Mutating a minibinder against a Clostridiaceae helix-turn-helix domain protein

The target is a helix-turn-helix domain protein from Clostridiaceae, with this sequence: MAWLLLKAASRKTGHPEHRLRQWCKQKKIRFNMAGNRYIINDEWLDEDLEKMALENIKPQNNKNEYGKLRKINA

The starting binder is: SNLNSMKFSKDALLKLGKALLKGKDVEAAVADFYRNNVRKNGYPGMPLDELVDSITDQLEEVVGEEQMDDRVMDIFADHFAEAYNS

Computed backbone of the complex, before any changes:
């Protein structure tokens, strides 16, 4: 079990550091602080990202509702 | 093509970093950096996340990793997003 700085988490996951930083601030991924630096648990990061991915593809159709596609526009 | 190979002026990065570390006139300094070094120099349309990462990487290189911690980078990113979206 390792605690990653944002640059290492970014290299591991392929997500930009800025995105990971925002996800920490939004409490979408678990983190702790080492002084003024975010540290992210390696194993929890994988779990939290999986949870986020499942939320994006999670069928809402226990009652046959619409599938929502996430749109990213820059 | 090297979309992530953006290079910013060392003088511009030092000016920006100084403002960030002092915590004075930060909003104006970030907005000026965006207008003069991102928008004017042909990086329009680059995604926000890529711009922030490129600028923060170069800030660390020019100013120093120890001083450019995540507290400072949060401040930068918030103001940069405001300038980018305005």
């Amino acid at each position: 079990m390792a605690w990653l700085l944002l640059k290492a988490a970014s290299r591991k996951t392929g997500h930009p550091e800025h995105r990971l930083r925002q996800w920490c601030k939004q409490k979408k991924i678990r983190f702790n602080m080492a002084g003024n630096r975010y540290i992210i648990n390696d194993e929890w990061l994988d779990e939290d990202l999986e949870k986020m991915a499942l939320e994006n593809i999670k069928p809402q159709n226990n009652k046959n509702e619409y599938g929502k596609l996430r749109k990213i526009n820059a | 093509s090297n979309l992530n190979s953006m290079k910013f002026s060392k003088d511009a990065l030092l000016k920006l970093g100084k403002a960030l570390l002092k915590g004075k006139d930060v909003e104006a300094a970030v907005a000026d950096f965006y207008r003069n070094n991102v928008r004017k120099n042909g990086y329009p349309g680059m995604p926000l996340d890529e711009l922030v990462d490129s600028i923060t990487d170069q800030l660390e290189e020019v100013v120093g990793e120890e001083q450019m911690d995540d507290r400072v980078m949060d401040i930068f990113a918030d103001h940069f997003a405001e300038a980018y979206n305005s």

Every structure and effect on binding here is a computed estimate, not a measurement.

When you put Gln67Lys and Met73Lys into the binder, predicted affinity rises. Met73, in helix 4, rests against the target's Arg21. Lysine keeps that contact and adds a salt bridge to the target's Glu17, which may outweigh sitting near the target's positive Lys7 and Arg21. Loop position 67 makes no lasting contact either way, though a contribution from it cannot be excluded. This mutant becomes the running best.

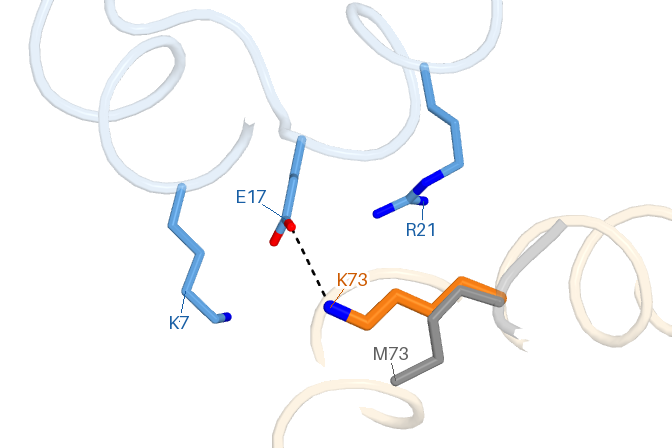
Met73Lys beside the target's Lys7, Glu17 and Arg21, with the old side chain gray, the new one orange and target residues blue. Only one of the repeated predictions is pictured each time, with dashes for its possible hydrogen bonds; the text follows the consensus of the predictions, so the two can differ.

Predicted affinity following Glu60Lys and Asp70Pro falls far below the running best, and the binder can no longer be placed reliably. Glu60, in helix 3, pairs with the target's Lys7, which lysine would repel. Asp70, in helix 4, forms a salt bridge with the target's Arg21 and hydrogen bonds to the backbone of its Asn36 and Tyr38. Proline has neither the charge nor a backbone NH.

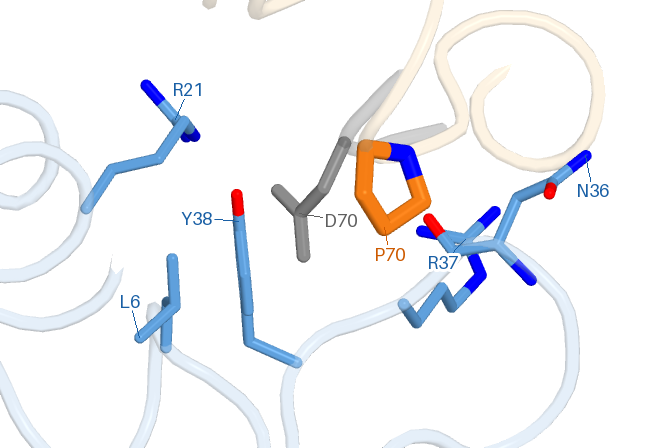
Asp70Pro on the earlier pose, with the target's Arg21, Asn36, Arg37 and Tyr38.

The Asp53Thr and Asp74Pro mutant shows a large predicted loss, with no dependable binding arrangement. Asp53, in helix 3, accepts hydrogen bonds from the backbone of the target's Glu17 and His18, a job for which neutral threonine is probably less suited. Asp74 hydrogen bonds to the target's Tyr38, and proline would remove that bond while possibly distorting helix 4.

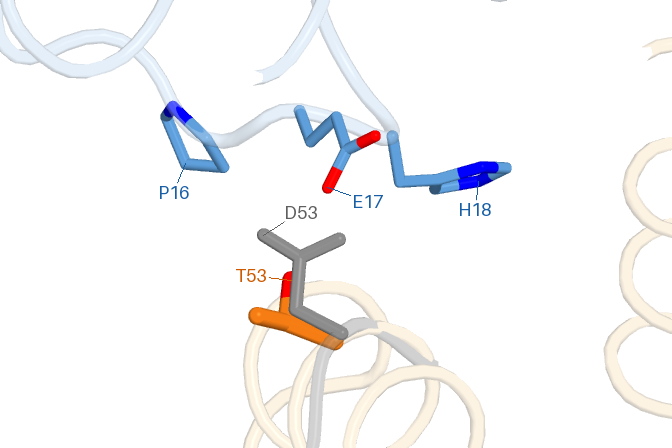
Asp53Thr on the earlier pose, with the target's Pro16, Glu17 and His18.

Asp49Pro with Glu60Asp is a steep predicted regression that leaves the complex uncertain. Asp49, in helix 3, lies against the target's Pro16 and His18 and pairs with its Arg19. Proline gives up that charge pair, while the shorter acid at 60 may not reach the target's Lys7.

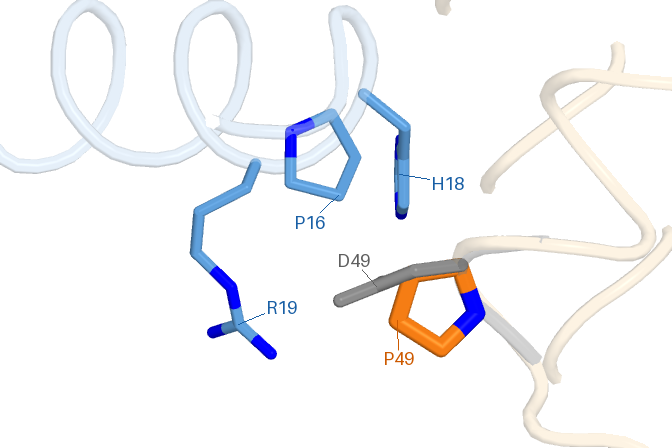
Asp49Pro on the earlier pose, with the target's Pro16, His18 and Arg19.

With Arg71Ser and Asp78Gln, both in helix 4, predicted affinity falls. Ser71 still touches the target's Asn36 but loses the backbone-to-backbone hydrogen bond that Arg71 makes there. Neutral Gln78 gives up the salt bridge to the target's Lys25. Either loss could account for the decline.

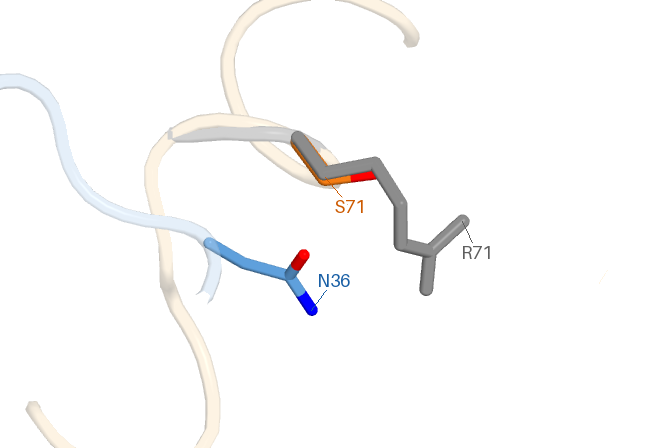
Arg71Ser beside the target's Asn36.

Modelled affinity after Asp49Glu, Glu65Asp and Asp69Phe decreases sharply, and no trustworthy pose emerges. The first two mutations keep their charge but alter their reach. In the loop before helix 4, Glu65 makes a backbone hydrogen bond with the target's Arg37, and Asp69 hydrogen bonds to the target's Asn36, which a phenylalanine ring cannot do.

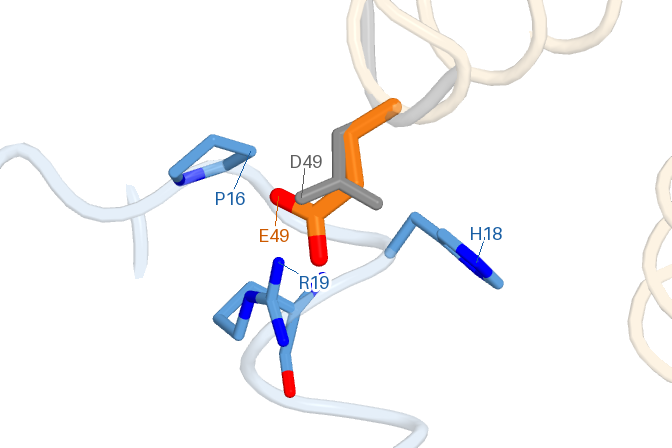
Asp49Glu on the earlier pose, with the target's Pro16, His18 and Arg19.

The mutant carrying Asp53Glu, Asp69Ala and Asp70Pro suffers a heavy predicted loss, and its position on the target is unclear. Alanine and proline strip neighbouring acids from the stretch that holds the target's Asn36 to Tyr38. Glu53 may also be too long for the backbone bonds that aspartate makes.

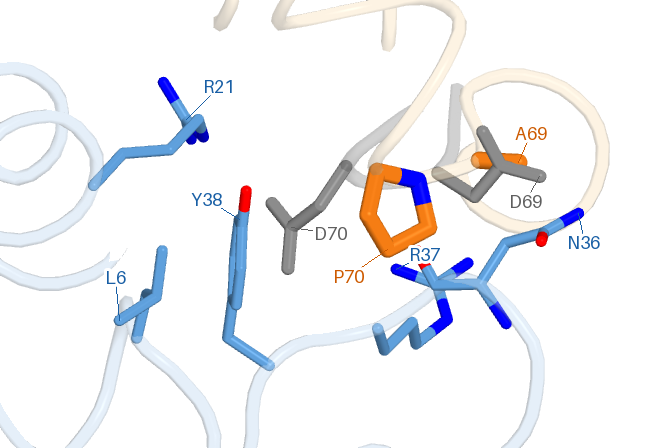
Asp70Pro and Asp69Ala on the earlier pose, with the target's Arg21, Asn36, Arg37 and Tyr38.

Glu65Ala, Glu66Arg and Asp74Ala together are predicted to fall far behind the running best, without a convincing complex. The loop trades two negative charges for a positive one beside the target's Arg37, which plausibly repels it. Ala74 suits a helix but cannot hydrogen bond to the target's Tyr38.

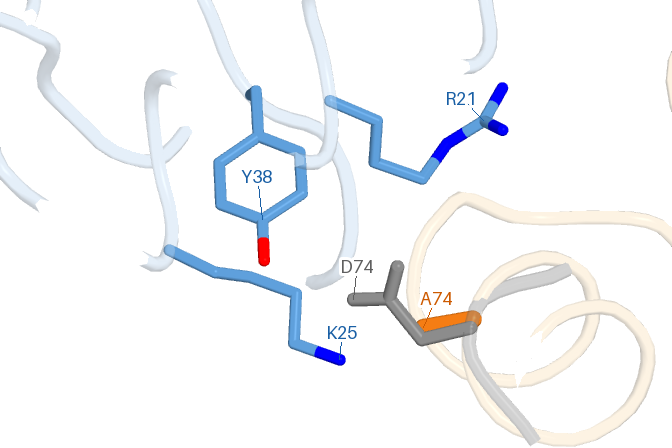
Asp74Ala on the earlier pose, with the target's Arg21, Lys25 and Tyr38.

When you introduce Lys40Ala and Asp57Lys, predicted affinity drops steeply and the docking becomes unreliable. Lys40, in helix 2, has no regular contact with the target. Asp57, in helix 3, pairs with the target's Lys7 despite lying near its Glu17. Reversing that charge is the likelier cause, although Lys40 could matter to the binder's fold.

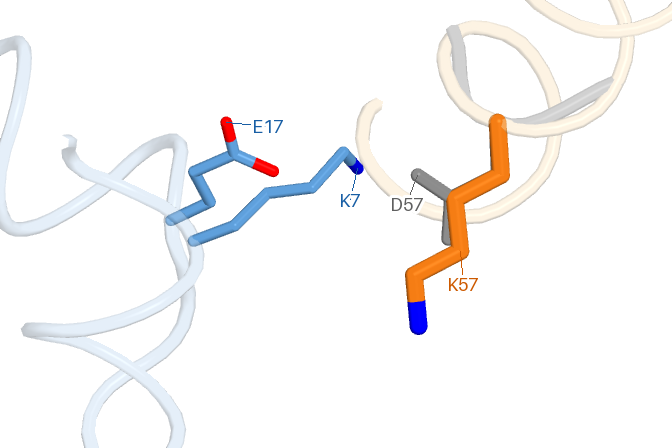
Asp57Lys on the earlier pose, with the target's Lys7 and Glu17.

Expected affinity following Asp49Tyr, Asp70Asn and Arg71Val decreases greatly, with no settled pose. Asparagine resembles aspartate in shape but cannot form the salt bridge to the target's Arg21, just as tyrosine cannot with its Arg19. Branched valine may also disturb the backbone beside the target's Asn36.

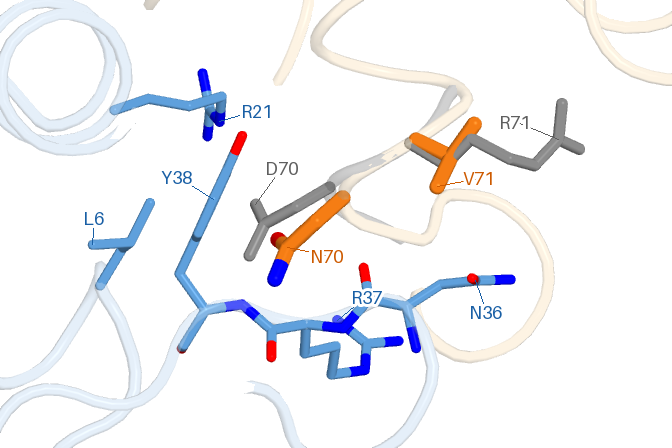
Asp70Asn and Arg71Val on the earlier pose, with the target's Arg21, Asn36, Arg37 and Tyr38.

The Asp53His and Asp69Ser mutant gives a large predicted loss and cannot be positioned with confidence. Both replacements are polar, but polarity alone may not suffice. Histidine is bulky for the spot against the backbone of the target's Glu17 and His18, and serine may fall short of its Asn36.

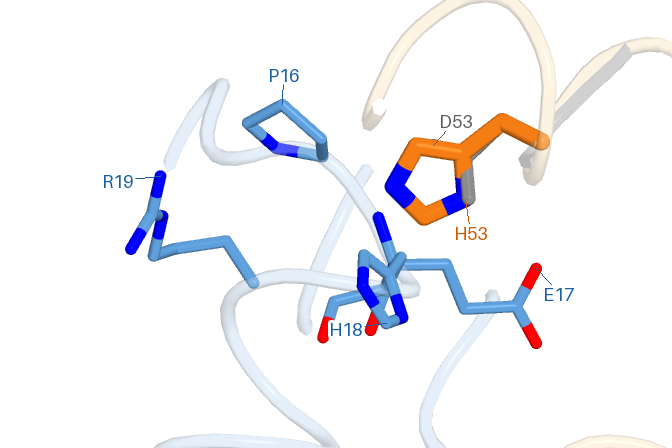
Asp53His on the earlier pose, with the target's Pro16, Glu17, His18 and Arg19.

Asp53Trp, Asp70Trp and Lys73Arg amount to a severe predicted regression, leaving the binding mode unresolved. Large rings replace small acids that bond to the target's backbone, probably crowding both sites. Arginine keeps the charge that pairs with the target's Glu17, but its own effect cannot be separated out.

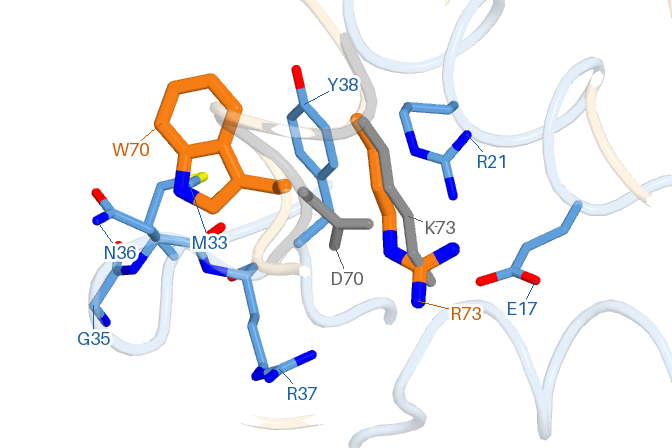
Asp70Trp and Lys73Arg on the earlier pose, with the target's Glu17, Arg21 and Met33 and its Gly35 to Tyr38 stretch.

Put Arg71Asn and Asp74Tyr into the binder, and computed affinity falls a long way, with the pose in doubt. Tyrosine brings a neutral ring where an acid sits between the target's Arg21 and Lys25. Asparagine, like serine earlier, might unsettle the backbone bond from position 71 to the target's Asn36.

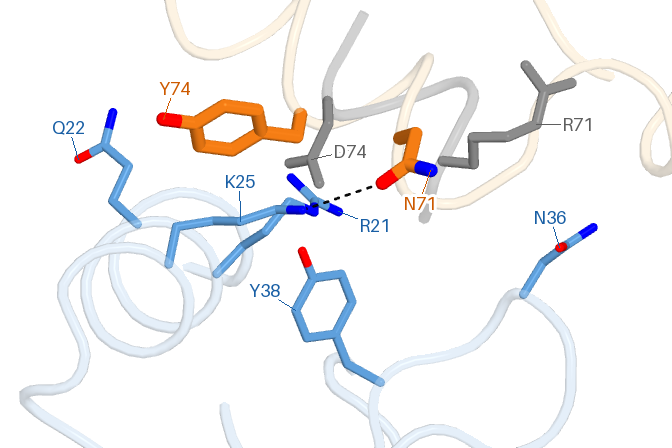
Asp74Tyr and Arg71Asn with the target's Arg21, Gln22, Lys25, Asn36 and Tyr38.

Predicted affinity following Val52His and Met68Asp decreases sharply. In helix 3, His52 touches the target's His18 as valine does. In the loop, Asp68 forms a salt bridge with the target's Arg37, which methionine only grazes. However, the binder's Glu65 loses its hydrogen bond to that arginine, and its Asp69 loses both contact with it and the bond to the target's Asn36. The new charge pair seems to come at the expense of the loop's wider fit.

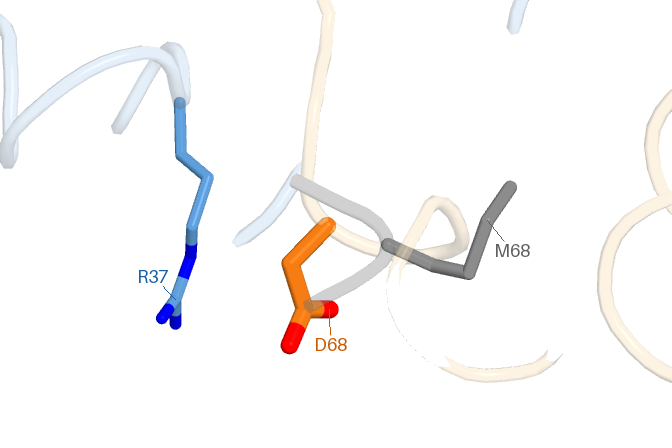
Met68Asp beside the target's Arg37.

The Asp53Glu and Glu60Met mutant shows a major predicted loss, with no credible placement. Methionine cannot form a salt bridge with the target's Lys7. Glutamate at 53 again appears in a poor mutant, suggesting that length matters there as well as charge, though it is never tested alone.

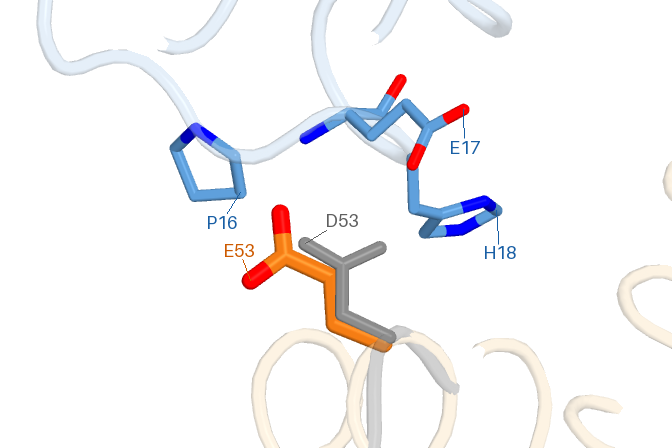
Asp53Glu on the earlier pose, with the target's Pro16, Glu17 and His18.

Asp53Trp with Asp74Met is a large modelled step back from the running best, and the complex is again ill-defined. Both put hydrophobic side chains into polar sites, probably forfeiting the hydrogen bonds to the target's Glu17 and His18 backbone and to its Tyr38.

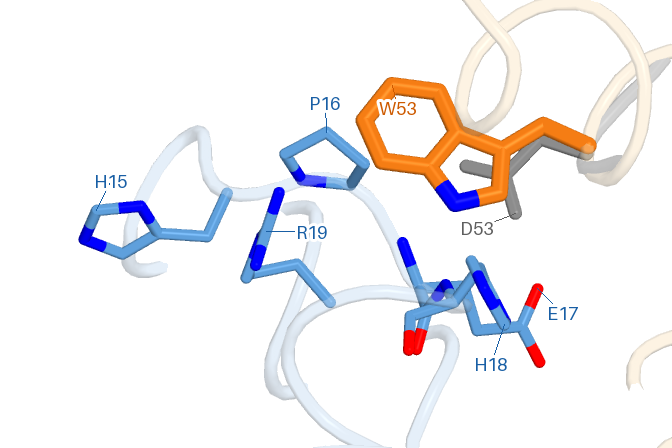
Asp53Trp on the earlier pose, with the target's His15 to Arg19 stretch.

When you add Asp25Ser, Glu50Ser and Thr56Phe, predicted affinity rises. Loop position 25 and helix 3 position 50 make no lasting contact before or after. Phe56, also in helix 3, brushes the target's His18 and Arg21, where threonine has no sustained contact. The binder's Asp74 shifts from resting against that arginine to forming a salt bridge with it, its Asp57 is no longer close to the target's like-charged Glu17, and its Asp49 leaves the target's His18. These adjustments may explain the gain, but no single mutation can be credited. All three carry forward into the running best.

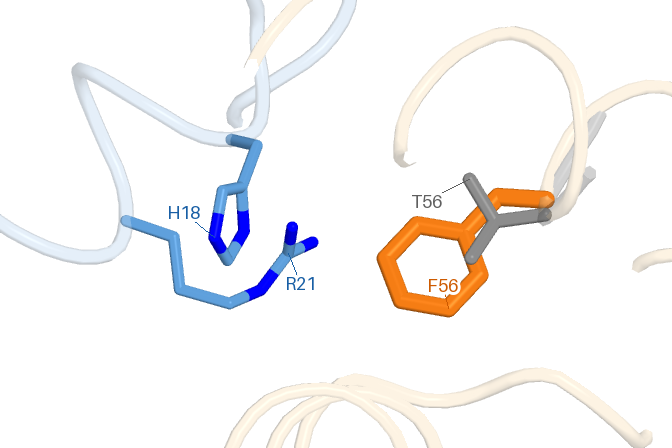
Thr56Phe beside the target's His18 and Arg21.

Computed affinity following Met68Gly, Asp70Glu and Ala77Val decreases greatly against this running best, and no reliable pose remains. Glycine may loosen the loop beside the target's Arg37, while glutamate may overshoot the bonds that Asp70 makes. In helix 4, valine adds bulk where alanine lightly touches the target's His18 and Gln22.

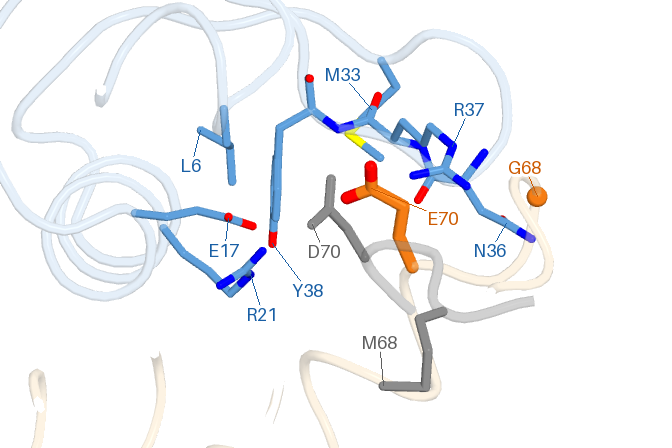
Asp70Glu and Met68Gly on the earlier pose, with the target's Glu17, Arg21, Asn36, Arg37 and Tyr38.

The Ala81Glu and Ala83Leu mutant brings a predicted gain in affinity. Both sit in helix 4, where neither alanine engages the target. Glu81 is long enough to hydrogen bond to the target's His18, and the binder's Asp74 gains a salt bridge with the target's Lys25. Leu83 stays off the interface, so the new polar contacts are the likelier explanation. Both mutations are kept.

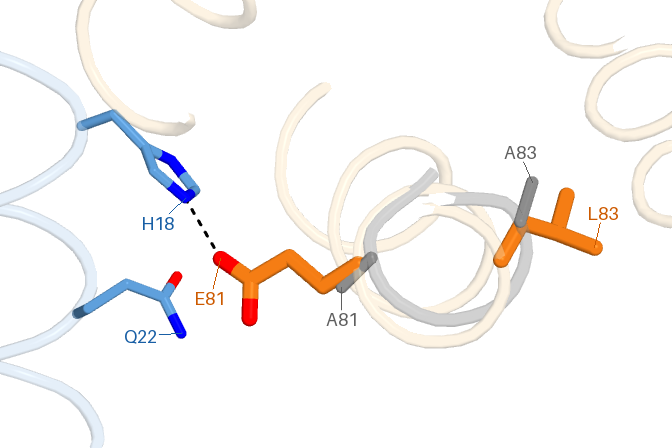
Ala81Glu and Ala83Leu with the target's His18 and Gln22.

The best design overall combines Asp25Ser, Glu50Ser, Thr56Phe, Gln67Lys, Met73Lys, Ala81Glu and Ala83Leu. It is predicted to bind far better than the start, with a confidently modelled interface: SNLNSMKFSKDALLKLGKALLKGKSVEAAVADFYRNNVRKNGYPGMPLDSLVDSIFDQLEEVVGEEKMDDRVKDIFADHFEELYNS

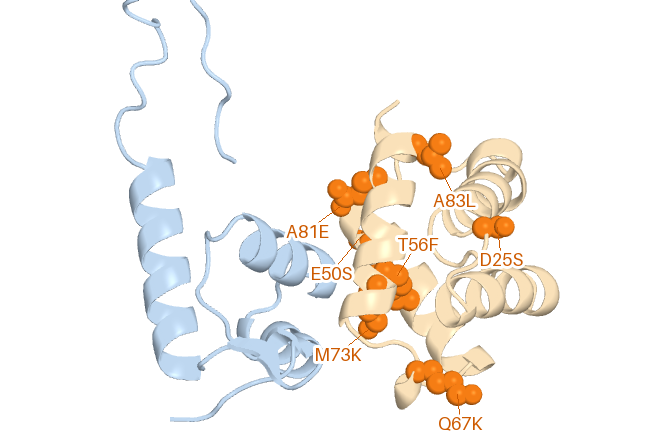
The final complex, with the target pale blue, the binder pale orange and side chains that differ from the start as orange spheres.

The predictions favor a binder whose acids match this target's positive side chains: Asp49 for the target's Arg19, Asp57 and Glu60 for its Lys7, Asp70 and Asp74 for its Arg21, and Asp74 and Asp78 for its Lys25. Short aspartates appear especially suitable at 53 and 70, where they bond to the target's backbone. The loop through Glu65, Glu66 and Asp69, together with Arg71, is best left intact against the target's Asn36 and Arg37.

The favored additions fit around that network: lysine at 73 for the target's Glu17, glutamate at 81 for its His18, and possibly phenylalanine at 56. The predictions argue against neutralizing, reversing or resizing the established acids, or replacing them with proline or bulky rings. Because every mutant combines several mutations, these preferences are inferences about individual positions.